# Side-chain swaps in a nanobody against a GIY-YIG domain-containing protein

A site where nonpolar side chains lie among charged ones poses a problem of desolvation. Covering hydrocarbon is generally favorable, but stripping water from a neighboring charge is costly unless the binder supplies a polar partner in its place. A GIY-YIG domain-containing protein from Eubacteriales presented this problem to a 126-residue nanobody (VHH). All structures and binding effects described here came from computation rather than measurement.

Target sequence: MDRARKKELLQQFKEMKPEMGVYMFKSINTNTVYLGCDKNIKATINGDRFKLNSKNHRCKKLQKDWNENKEENFEIKMVEVLPYDKDESKVDYSEDLKILLEICKDRFIEENVEEI

Starting nanobody sequence: EVQLVESGGGLVQPGGSLRLSCAASGFTSSGSSLIHWVRRAPGKGEELVARIFRASGNTYYADSVKGRFTISADISKNTAYLQMNSLRVEDTAVYYCARHSLGGSEGYLGGLLLHWGQGTLVTVSS

Here is the predicted structure of the unmutated complex.
């Protein structure tokens, strides 16, 4: 039984409580959006910026747009926050984040913004 | 306040058809485009029947209804539909539509907060 490990992880999580949810890099010039989800949005956005500036991002279309149109032509932010469950024993939000991401993708389709 | 009103239920013979409607109001945030139809048969728990992402049109169906039921949505009317064909006695249940509401102070249930209507009874009997 890893009950002690589970309790330790829950305490660390409560003390940190990074915002989780869906984030975007939306290009004004190309009317496209790159969407992702994660349990720590701020860290993930910062990591993506670093990769884009180093020409080492996984999404080639995003990397090309970043190189050509510069960061100032992007809106970079959280799109939706996934709140933490009141049941503190819940620590796996991966399925919830996938559903939230799909909801956000669907919203951009309604706005005629192409996902990349 | 989110309100969902199901309609279209009734008594139908096996092999018959019904069309359920779910009219929605009160979604004020950048709300969920995801709409579910869920049913509860006597003495049984909830069963996800179908779901649709209304803008993309992506759909999912339970194996028990696949090929017989079709979910659709009319964004302009803020209404979802469930076309039920080739009905069977085991389809007898109260049918609910459910939608997610995001951005509130409530936590997610199973990850997401669902709003339910009052339900509409479908009885399939000869």
């Amino acid at each position: 039984m890893d009950r002690a490990r589970k309790k330790e992880l829950l305490q660390q999580f409560k003390e940190m409580k990074p915002e989780m949810g869906v984030y975007m890099f939306k290009s004004i010039n190309t009317n496209t959006v790159y969407l992702g989800c994660d349990k720590n949005i701020k860290a993930t956005i910062n990591g993506d910026r670093f990769k884009l500036n180093s020409k080492n991002h996984r999404c080639k279309k995003l990397q090309k747009d970043w190189n050509e149109n510069k960061e100032e032509n992007f809106e970079i932010k959280m799109v939706e926050v996934l709140p933490y469950d009141k049941d503190e024993s819940k620590v796996d939000y991966s399925e919830d984040l996938k559903i939230l991401l799909e909801i956000c993708k669907d919203r951009f389709i309604e706005e005629n913004v192409e996902e990349i | 306040e989110v309100q969902l009103v199901e309609s279209g239920g009734g008594l139908v013979q096996p092999g018959g058809s019904l069309r359920l409607s779910c009219a929605a109001s009160g979604f004020t945030s950048s709300g969920s485009s995801l709409i579910h139809w869920v049913r509860r048969a006597p003495g049984k728990g909830e069963e996800l029947v179908a779901r649709i992402f209304r803008a993309s049109g992506n759909t999912y169906y339970a194996d028990s209804v696949k090929g017989r039921f079709t979910i659709s949505a009319d964004i302009s009317k803020n209404t979802a539909y469930l076309q039920m064909n080739s009905l069977r006695v085991e389809d007898t249940a109260v049918y609910y539509c459910a939608r997610h509401s995001l951005g509130g102070s409530e936590g997610y249930l199973g990850g997401l907060l669902l709003h339910w209507g009052q339900g509409t009874l479908v009885t399939v009997s000869s």

Residues were numbered sequentially along each chain, without an antibody numbering scheme. Each mutant was made from, and compared with, the best design up to that point, called the parent sequence. The starting nanobody could not be placed on the target with confidence.

## E106A and L112V

Predicted binding strength for the E106A and L112V mutant seemed level with the parent sequence. The swaps removed a negative charge and shortened a nonpolar side chain in CDR3, the third binding loop. Neither design had a reliable pose in which to compare contacts, and the parent was kept.

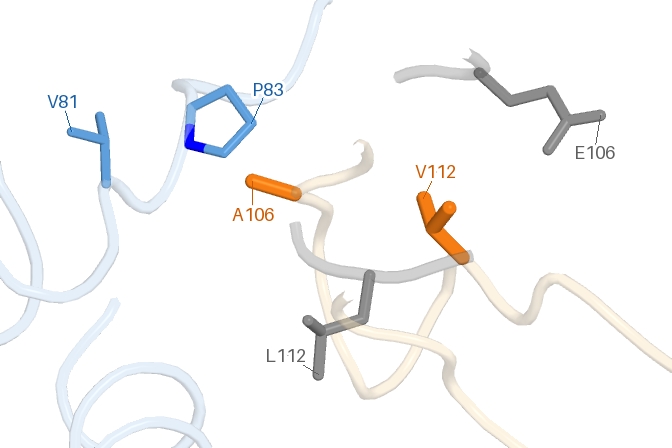
The L112V and E106A swaps with target Val81 and Pro83, with old side chains in gray, new ones in orange and target residues in blue. These views use one predicted model apiece and draw its polar contacts as dashes; the text counts only contacts that most of the models share.

## E106R

The E106R mutant was predicted to be about as good a binder as the parent sequence. Reversing this CDR3 charge left the pose unresolved, suggesting that the glutamate's charge was not the main obstacle. The swap was dropped.

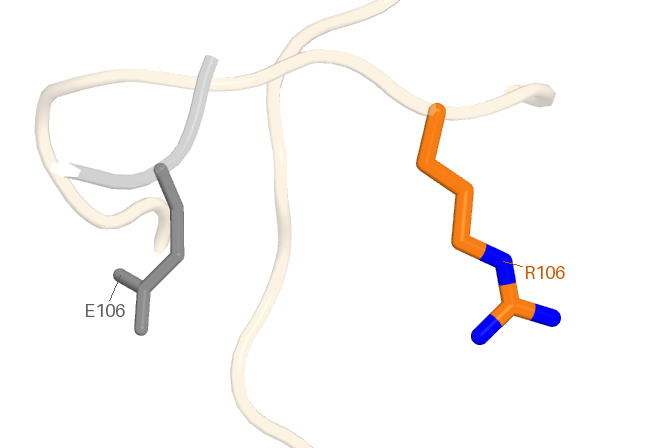
The E106R swap, with no target residue near enough to draw.

## S30R and E106F

Applied to the parent sequence, S30R and E106F were computed to be binding-neutral. A positive charge in CDR1 and an aromatic ring in CDR3 still gave no defined placement, and neither was retained.

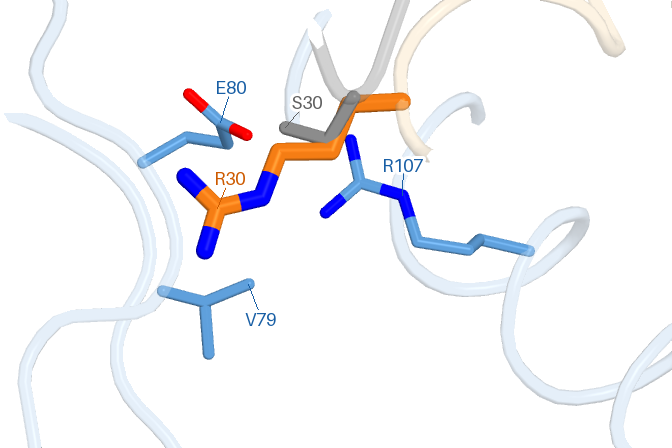
The S30R swap with target Val79, Glu80 and Arg107.

## A55R and N58Y

With A55R and N58Y, the modelled nanobody appeared to bind less tightly than the parent sequence. Both swaps added bulk to CDR2, but without a dependable pose the loss could not be traced to a contact or to either residue. Both were discarded.

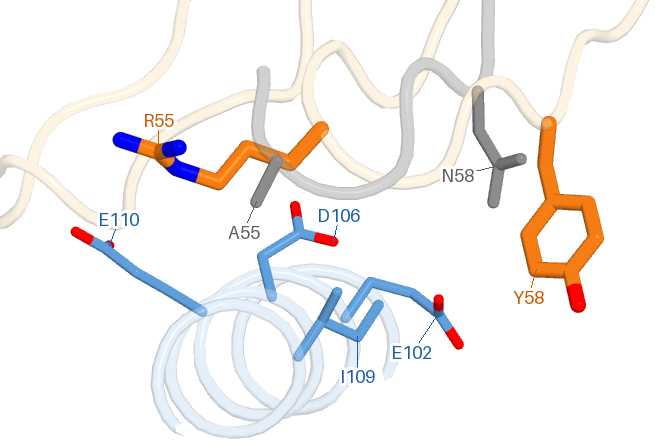
The A55R and N58Y swaps with target Glu102, Asp106, Ile109 and Glu110.

## A55S and Y108H

For A55S with Y108H, the predicted effect on binding was favorable, and this mutant became the parent sequence. The nanobody now took up a defined pose. Its Ser55, in CDR2, lay against target Asp106, Ile109 and Glu110, hydrogen-bonding to both acids and also engaging Asp106 through the backbone. Its His108, in CDR3, only grazed target Asp85 and Lys86. A small hydroxyl is a natural partner for carboxylates, but this pair of swaps could not by itself show which one mattered.

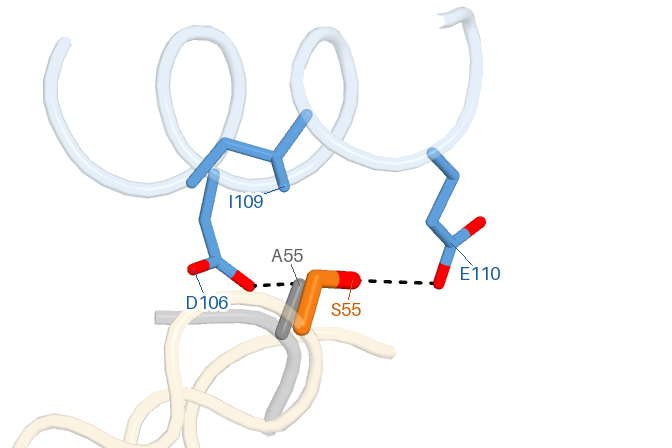
The A55S swap with target Asp106, Ile109 and Glu110.

## G103P

Predicted binding after G103P was far worse than that of the parent sequence. Binder Gly103, in CDR3, had made only glancing contact with target Pro83, yet with proline the pose became uncertain. Proline restricts the backbone and removes its amide hydrogen, so the loop may have needed a shape open to glycine. Gly103 stayed.

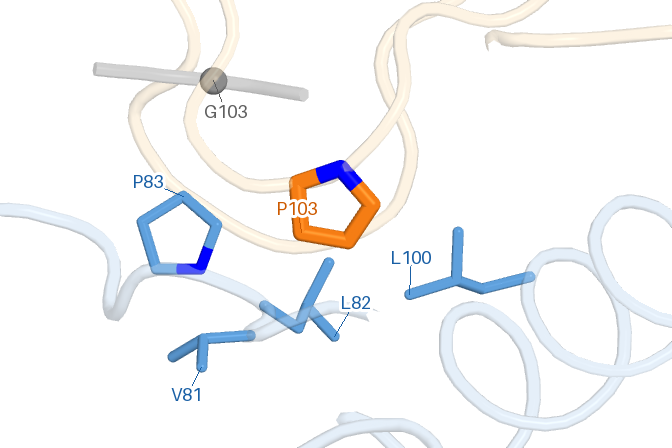
The G103P swap, overlaid on the parent's pose, with target Val81, Leu82, Pro83 and Leu100.

## H108Y

Computed binding strength for the H108Y mutant was far lower than for the parent sequence. Restoring tyrosine abolished the defined pose even though Ser55 remained, so histidine mattered in this background and was kept. Its faint contacts with target Asp85 and Lys86 did not explain so large an effect.

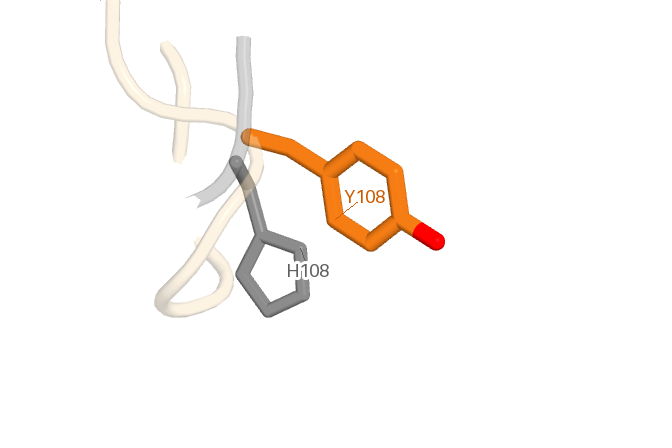
The H108Y swap, with no target residue close enough to show.

## G107I

The G107I mutant was predicted to be a far worse binder than the parent sequence and was set aside. Binder Gly107 had just brushed target Lys86, whereas the isoleucine mutant could not be reliably placed. A bulky, β-branched residue may have crowded CDR3 or prevented a turn that glycine allowed.

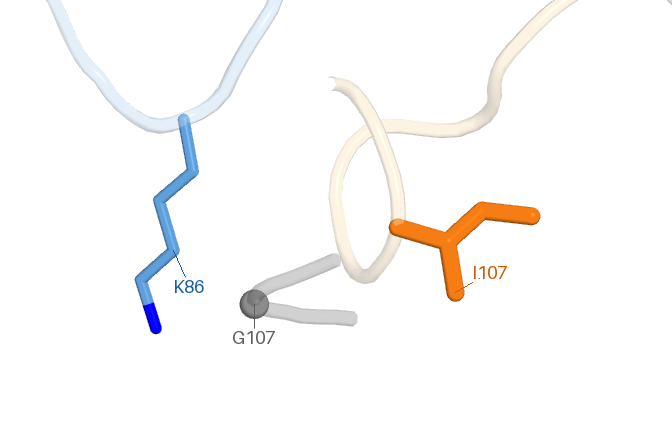
The G107I swap, overlaid on the parent's pose, with target Lys86.

## F53H and L109N

Applied together, F53H and L109N strongly disfavored predicted binding, and the parent sequence stood. Binder Phe53, in CDR2, had rested on target Glu102, Ile103 and Asp106, while binder Leu109 had scarcely reached target Asp85. With both made more polar, no clear pose remained. Losing the phenyl ring's cover of the target helix was a plausible cause, although the swaps were not separated.

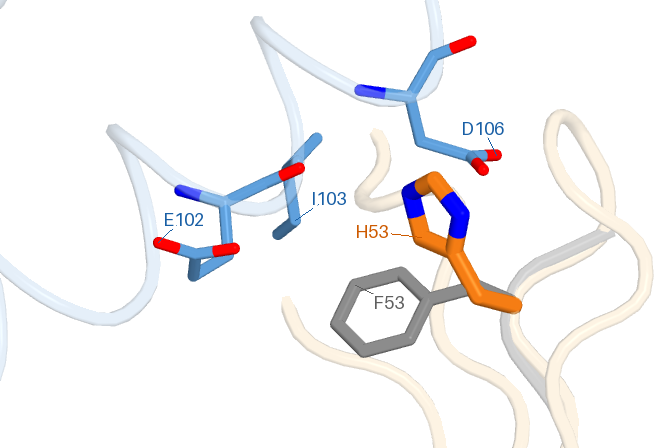
The F53H swap, overlaid on the parent's pose, with target Glu102, Ile103 and Asp106.

## S30T

With S30T, the nanobody was predicted to bind more tightly, and the swap entered the parent sequence. Ser30 in CDR1 had only skimmed target Glu80, Ile103 and Arg107, whereas Thr30 packed against Ile103 and hydrogen-bonded to Arg107. Threonine keeps the hydroxyl and adds a methyl group, which probably suited this boundary between nonpolar and charged surface. Nearby, binder Arg54 gained a backbone hydrogen bond to target Asp106, while binder Ser33 stopped packing against that aspartate.

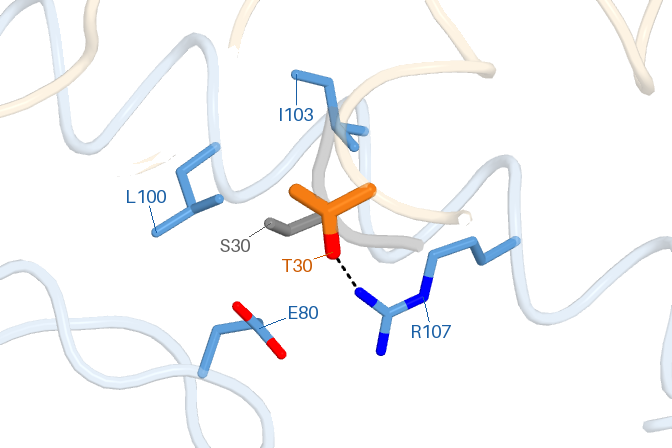
The S30T swap with target Glu80, Leu100, Ile103 and Arg107.

## S29E

For S29E, the computed verdict on binding was neutral, so serine was retained. Both residues lay against target Arg107, and the glutamate formed no salt bridge despite its complementary charge. Binder His108 gained a hydrogen bond between its backbone and that of target Lys86, while binder Arg54 lost its backbone bond to target Asp106. These changes may have offset each other.

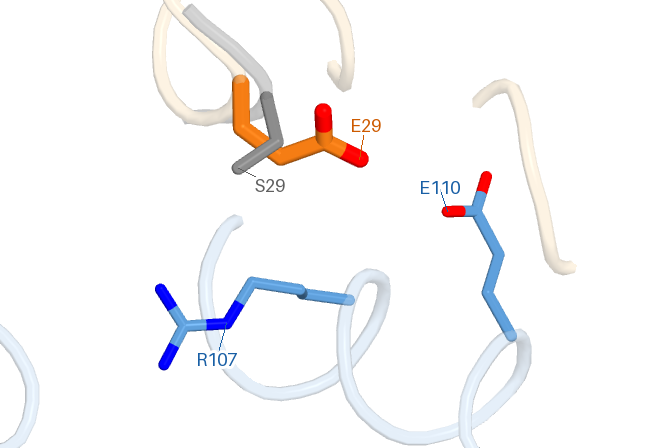
The S29E swap with target Arg107 and Glu110.

## G111L

Modelled binding after G111L was far worse than that of the parent sequence. Gly111 in CDR3 had formed a backbone-to-backbone hydrogen bond with target Pro83. Leu111 instead packed against target Asp96 and made a backbone bond to it. Binder Gly110 and Arg54 lost their backbone bonds to target Asp85 and Asp106, respectively, and binder Leu102 left target Leu100. Making room for leucine apparently displaced the loop at a cost its new contacts could not repay. Glycine was kept.

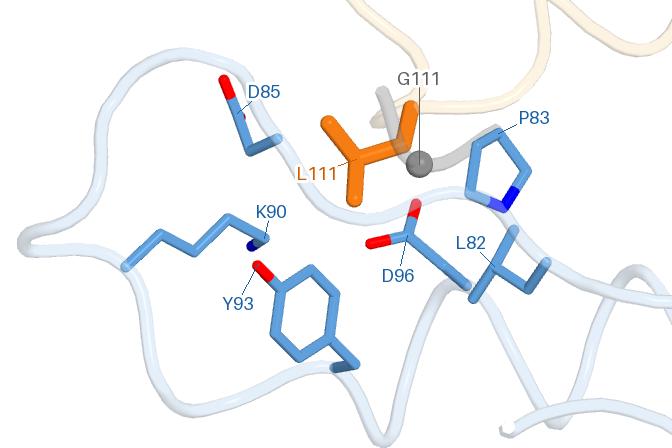
The G111L swap with target Leu82, Pro83, Asp85, Lys90, Tyr93 and Asp96.

## T30R and S33A

Predicted binding strength for the T30R and S33A mutant was far lower than for the parent sequence, and neither swap was adopted. Binder Arg30 formed a salt bridge with target Glu80 but gave up threonine's contacts with target Ile103 and Arg107. Binder Ser33 had packed against Ile103 and hydrogen-bonded to target Asp106; alanine, lacking the hydroxyl, hardly reached either.

Binder Leu34 and Leu102 also lost their packing on target Ile103 and Pro83, respectively, and the backbone bond from binder Arg54 to Asp106 disappeared. The salt bridge seemingly could not compensate for this wider loosening, though each swap's share remained unknown.

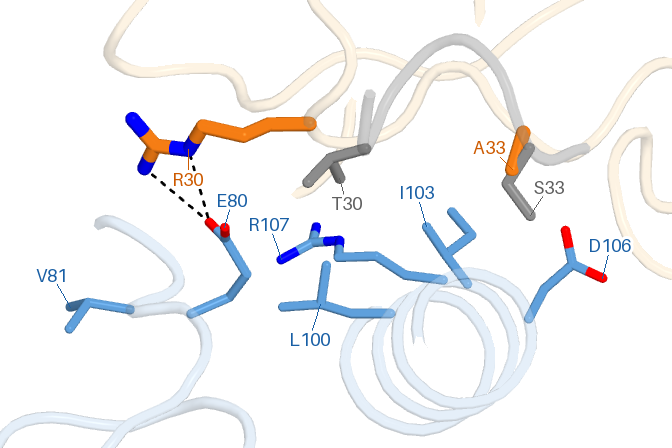
The T30R and S33A swaps with target Glu80, Val81, Leu100, Ile103, Asp106 and Arg107.

## S55G and L109P

Applied to the parent sequence, S55G and L109P favored predicted binding, and both were carried forward. Binder Gly55 kept the backbone hydrogen bond to target Asp106 but lost serine's packing on the helix and its bond to target Glu110. The neighboring binder Ser56 now settled against target Ile109. Binder Pro109, like the leucine before it, made only marginal contact with target Asp85.

Direct contacts at the swapped positions did not explain the gain. Glycine may have let CDR2 seat differently, or proline may have stiffened CDR3 in a useful shape, but neither was tested alone.

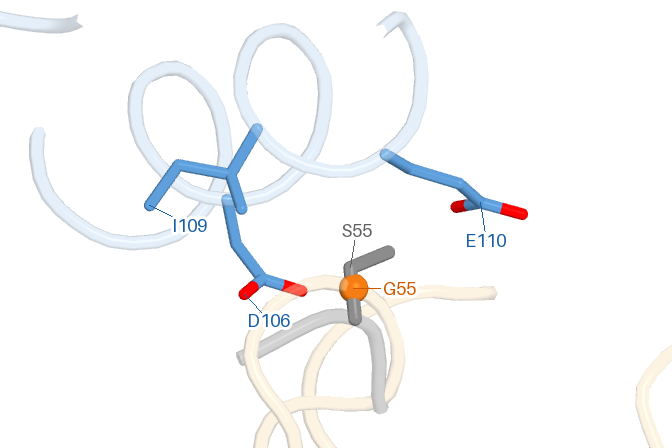
The S55G swap with target Asp106, Ile109 and Glu110.

## S32Y

With S32Y, the modelled nanobody appeared to bind about as tightly as the parent sequence. Neither residue at this CDR1 position made lasting contact with the target, which probably explained why a large ring was tolerated without benefit. Serine remained.

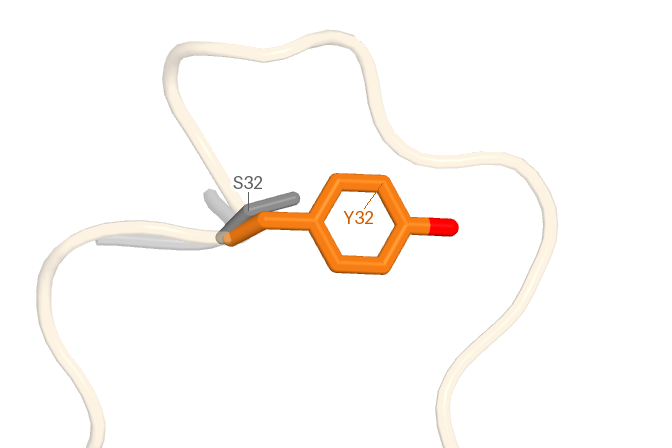
The S32Y swap, with no target residue near enough to draw.

## L102Y

For L102Y, the predicted effect was strongly unfavorable, leaving the parent sequence unchanged. Leu102 in CDR3 had nestled among target Glu80, Pro83 and Leu100, and the tyrosine mutant had no reliable pose. A longer, rigid side chain with a polar tip probably fitted poorly in this largely nonpolar space.

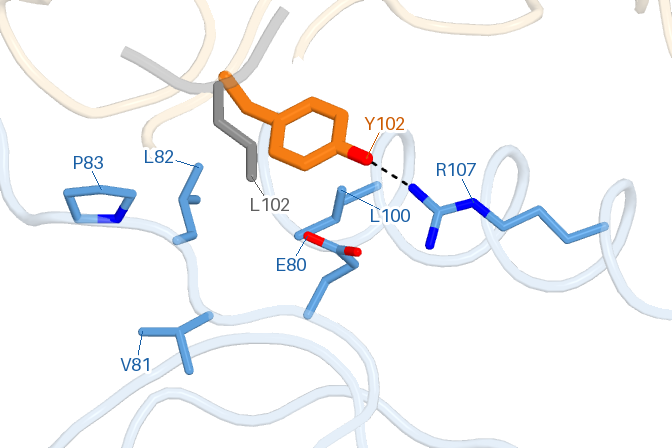
The L102Y swap with target Glu80, Val81, Leu82, Pro83, Leu100 and Arg107.

## H108Y alongside Thr30, Gly55 and Pro109

Computed binding after H108Y was on par with that of the parent sequence, and histidine stayed. Neither residue held a persistent contact with the target. The same swap had been very damaging before S30T, S55G and L109P were adopted, so those changes may have made the pose less dependent on histidine.

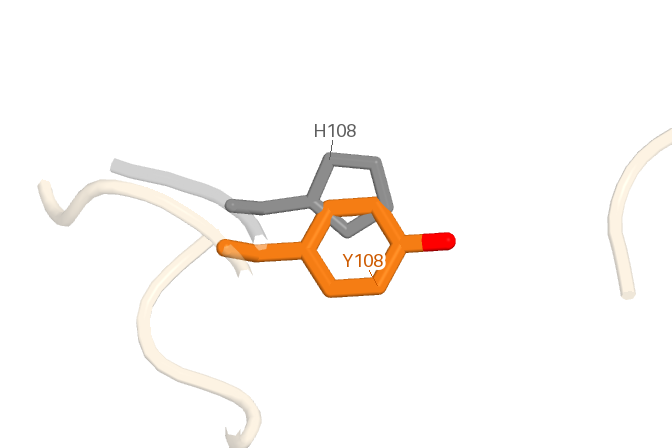
The H108Y swap, with no target residue close enough to appear.

## The resulting design and the preferences of the site

The best design overall carried S30T, A55G, Y108H and L109P. It was predicted to bind far better than the starting nanobody, with moderate confidence in the modelled interface.

Its sequence was: EVQLVESGGGLVQPGGSLRLSCAASGFTSTGSSLIHWVRRAPGKGEELVARIFRGSGNTYYADSVKGRFTISADISKNTAYLQMNSLRVEDTAVYYCARHSLGGSEGHPGGLLLHWGQGTLVTVSS

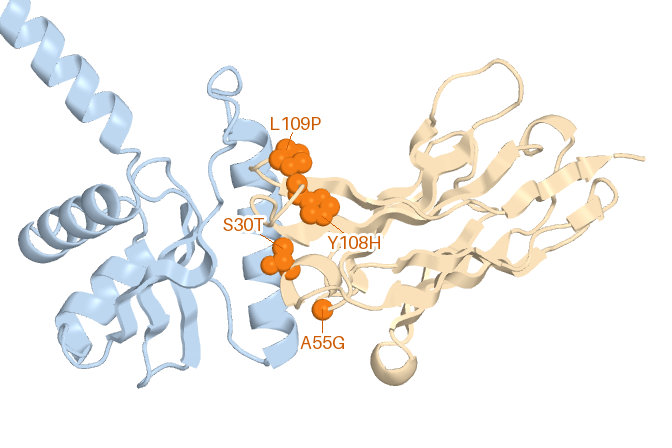
The whole final complex, with the target in pale blue, the binder in pale orange and side chains that differ from the start as orange spheres.

The predictions favored covering the nonpolar face of the target helix with aliphatic and aromatic side chains. Binder Leu34, Phe53 and His100 converged on target Ile103, binder His100 and Leu112 covered target Ile99, and binder Leu102 spanned target Glu80, Pro83 and Leu100.

For the surrounding charges, they mostly favored small hydroxyl residues and close approach of the backbone. Target Asp106 was hydrogen-bonded by binder Ser33 and Ser56 and by the backbone of binder Arg54, Gly55 and Ser56. Binder Ser29 bonded to target Arg107, binder Thr30 now bonded to target Glu80, and binder Arg54 formed a salt bridge with target Glu110. In CDR3, the backbone of Gly110, Gly111 and Leu112 bonded to target Asp85, Pro83 and Asp96, respectively. Several of these binder positions were never varied, so their roles rested on the model alone.

The predictions argued against proline or bulky residues in place of binder Gly103, Gly107 and Gly111, against tyrosine at position 102, and against the pairs A55R with N58Y, F53H with L109N, and T30R with S33A. No mutant that introduced a charged residue improved predicted binding. The favored binder kept its nonpolar contacts and CDR3 glycines, carried threonine at position 30, combined Gly55 with Pro109, and retained His108, whose importance depended on the rest of the sequence.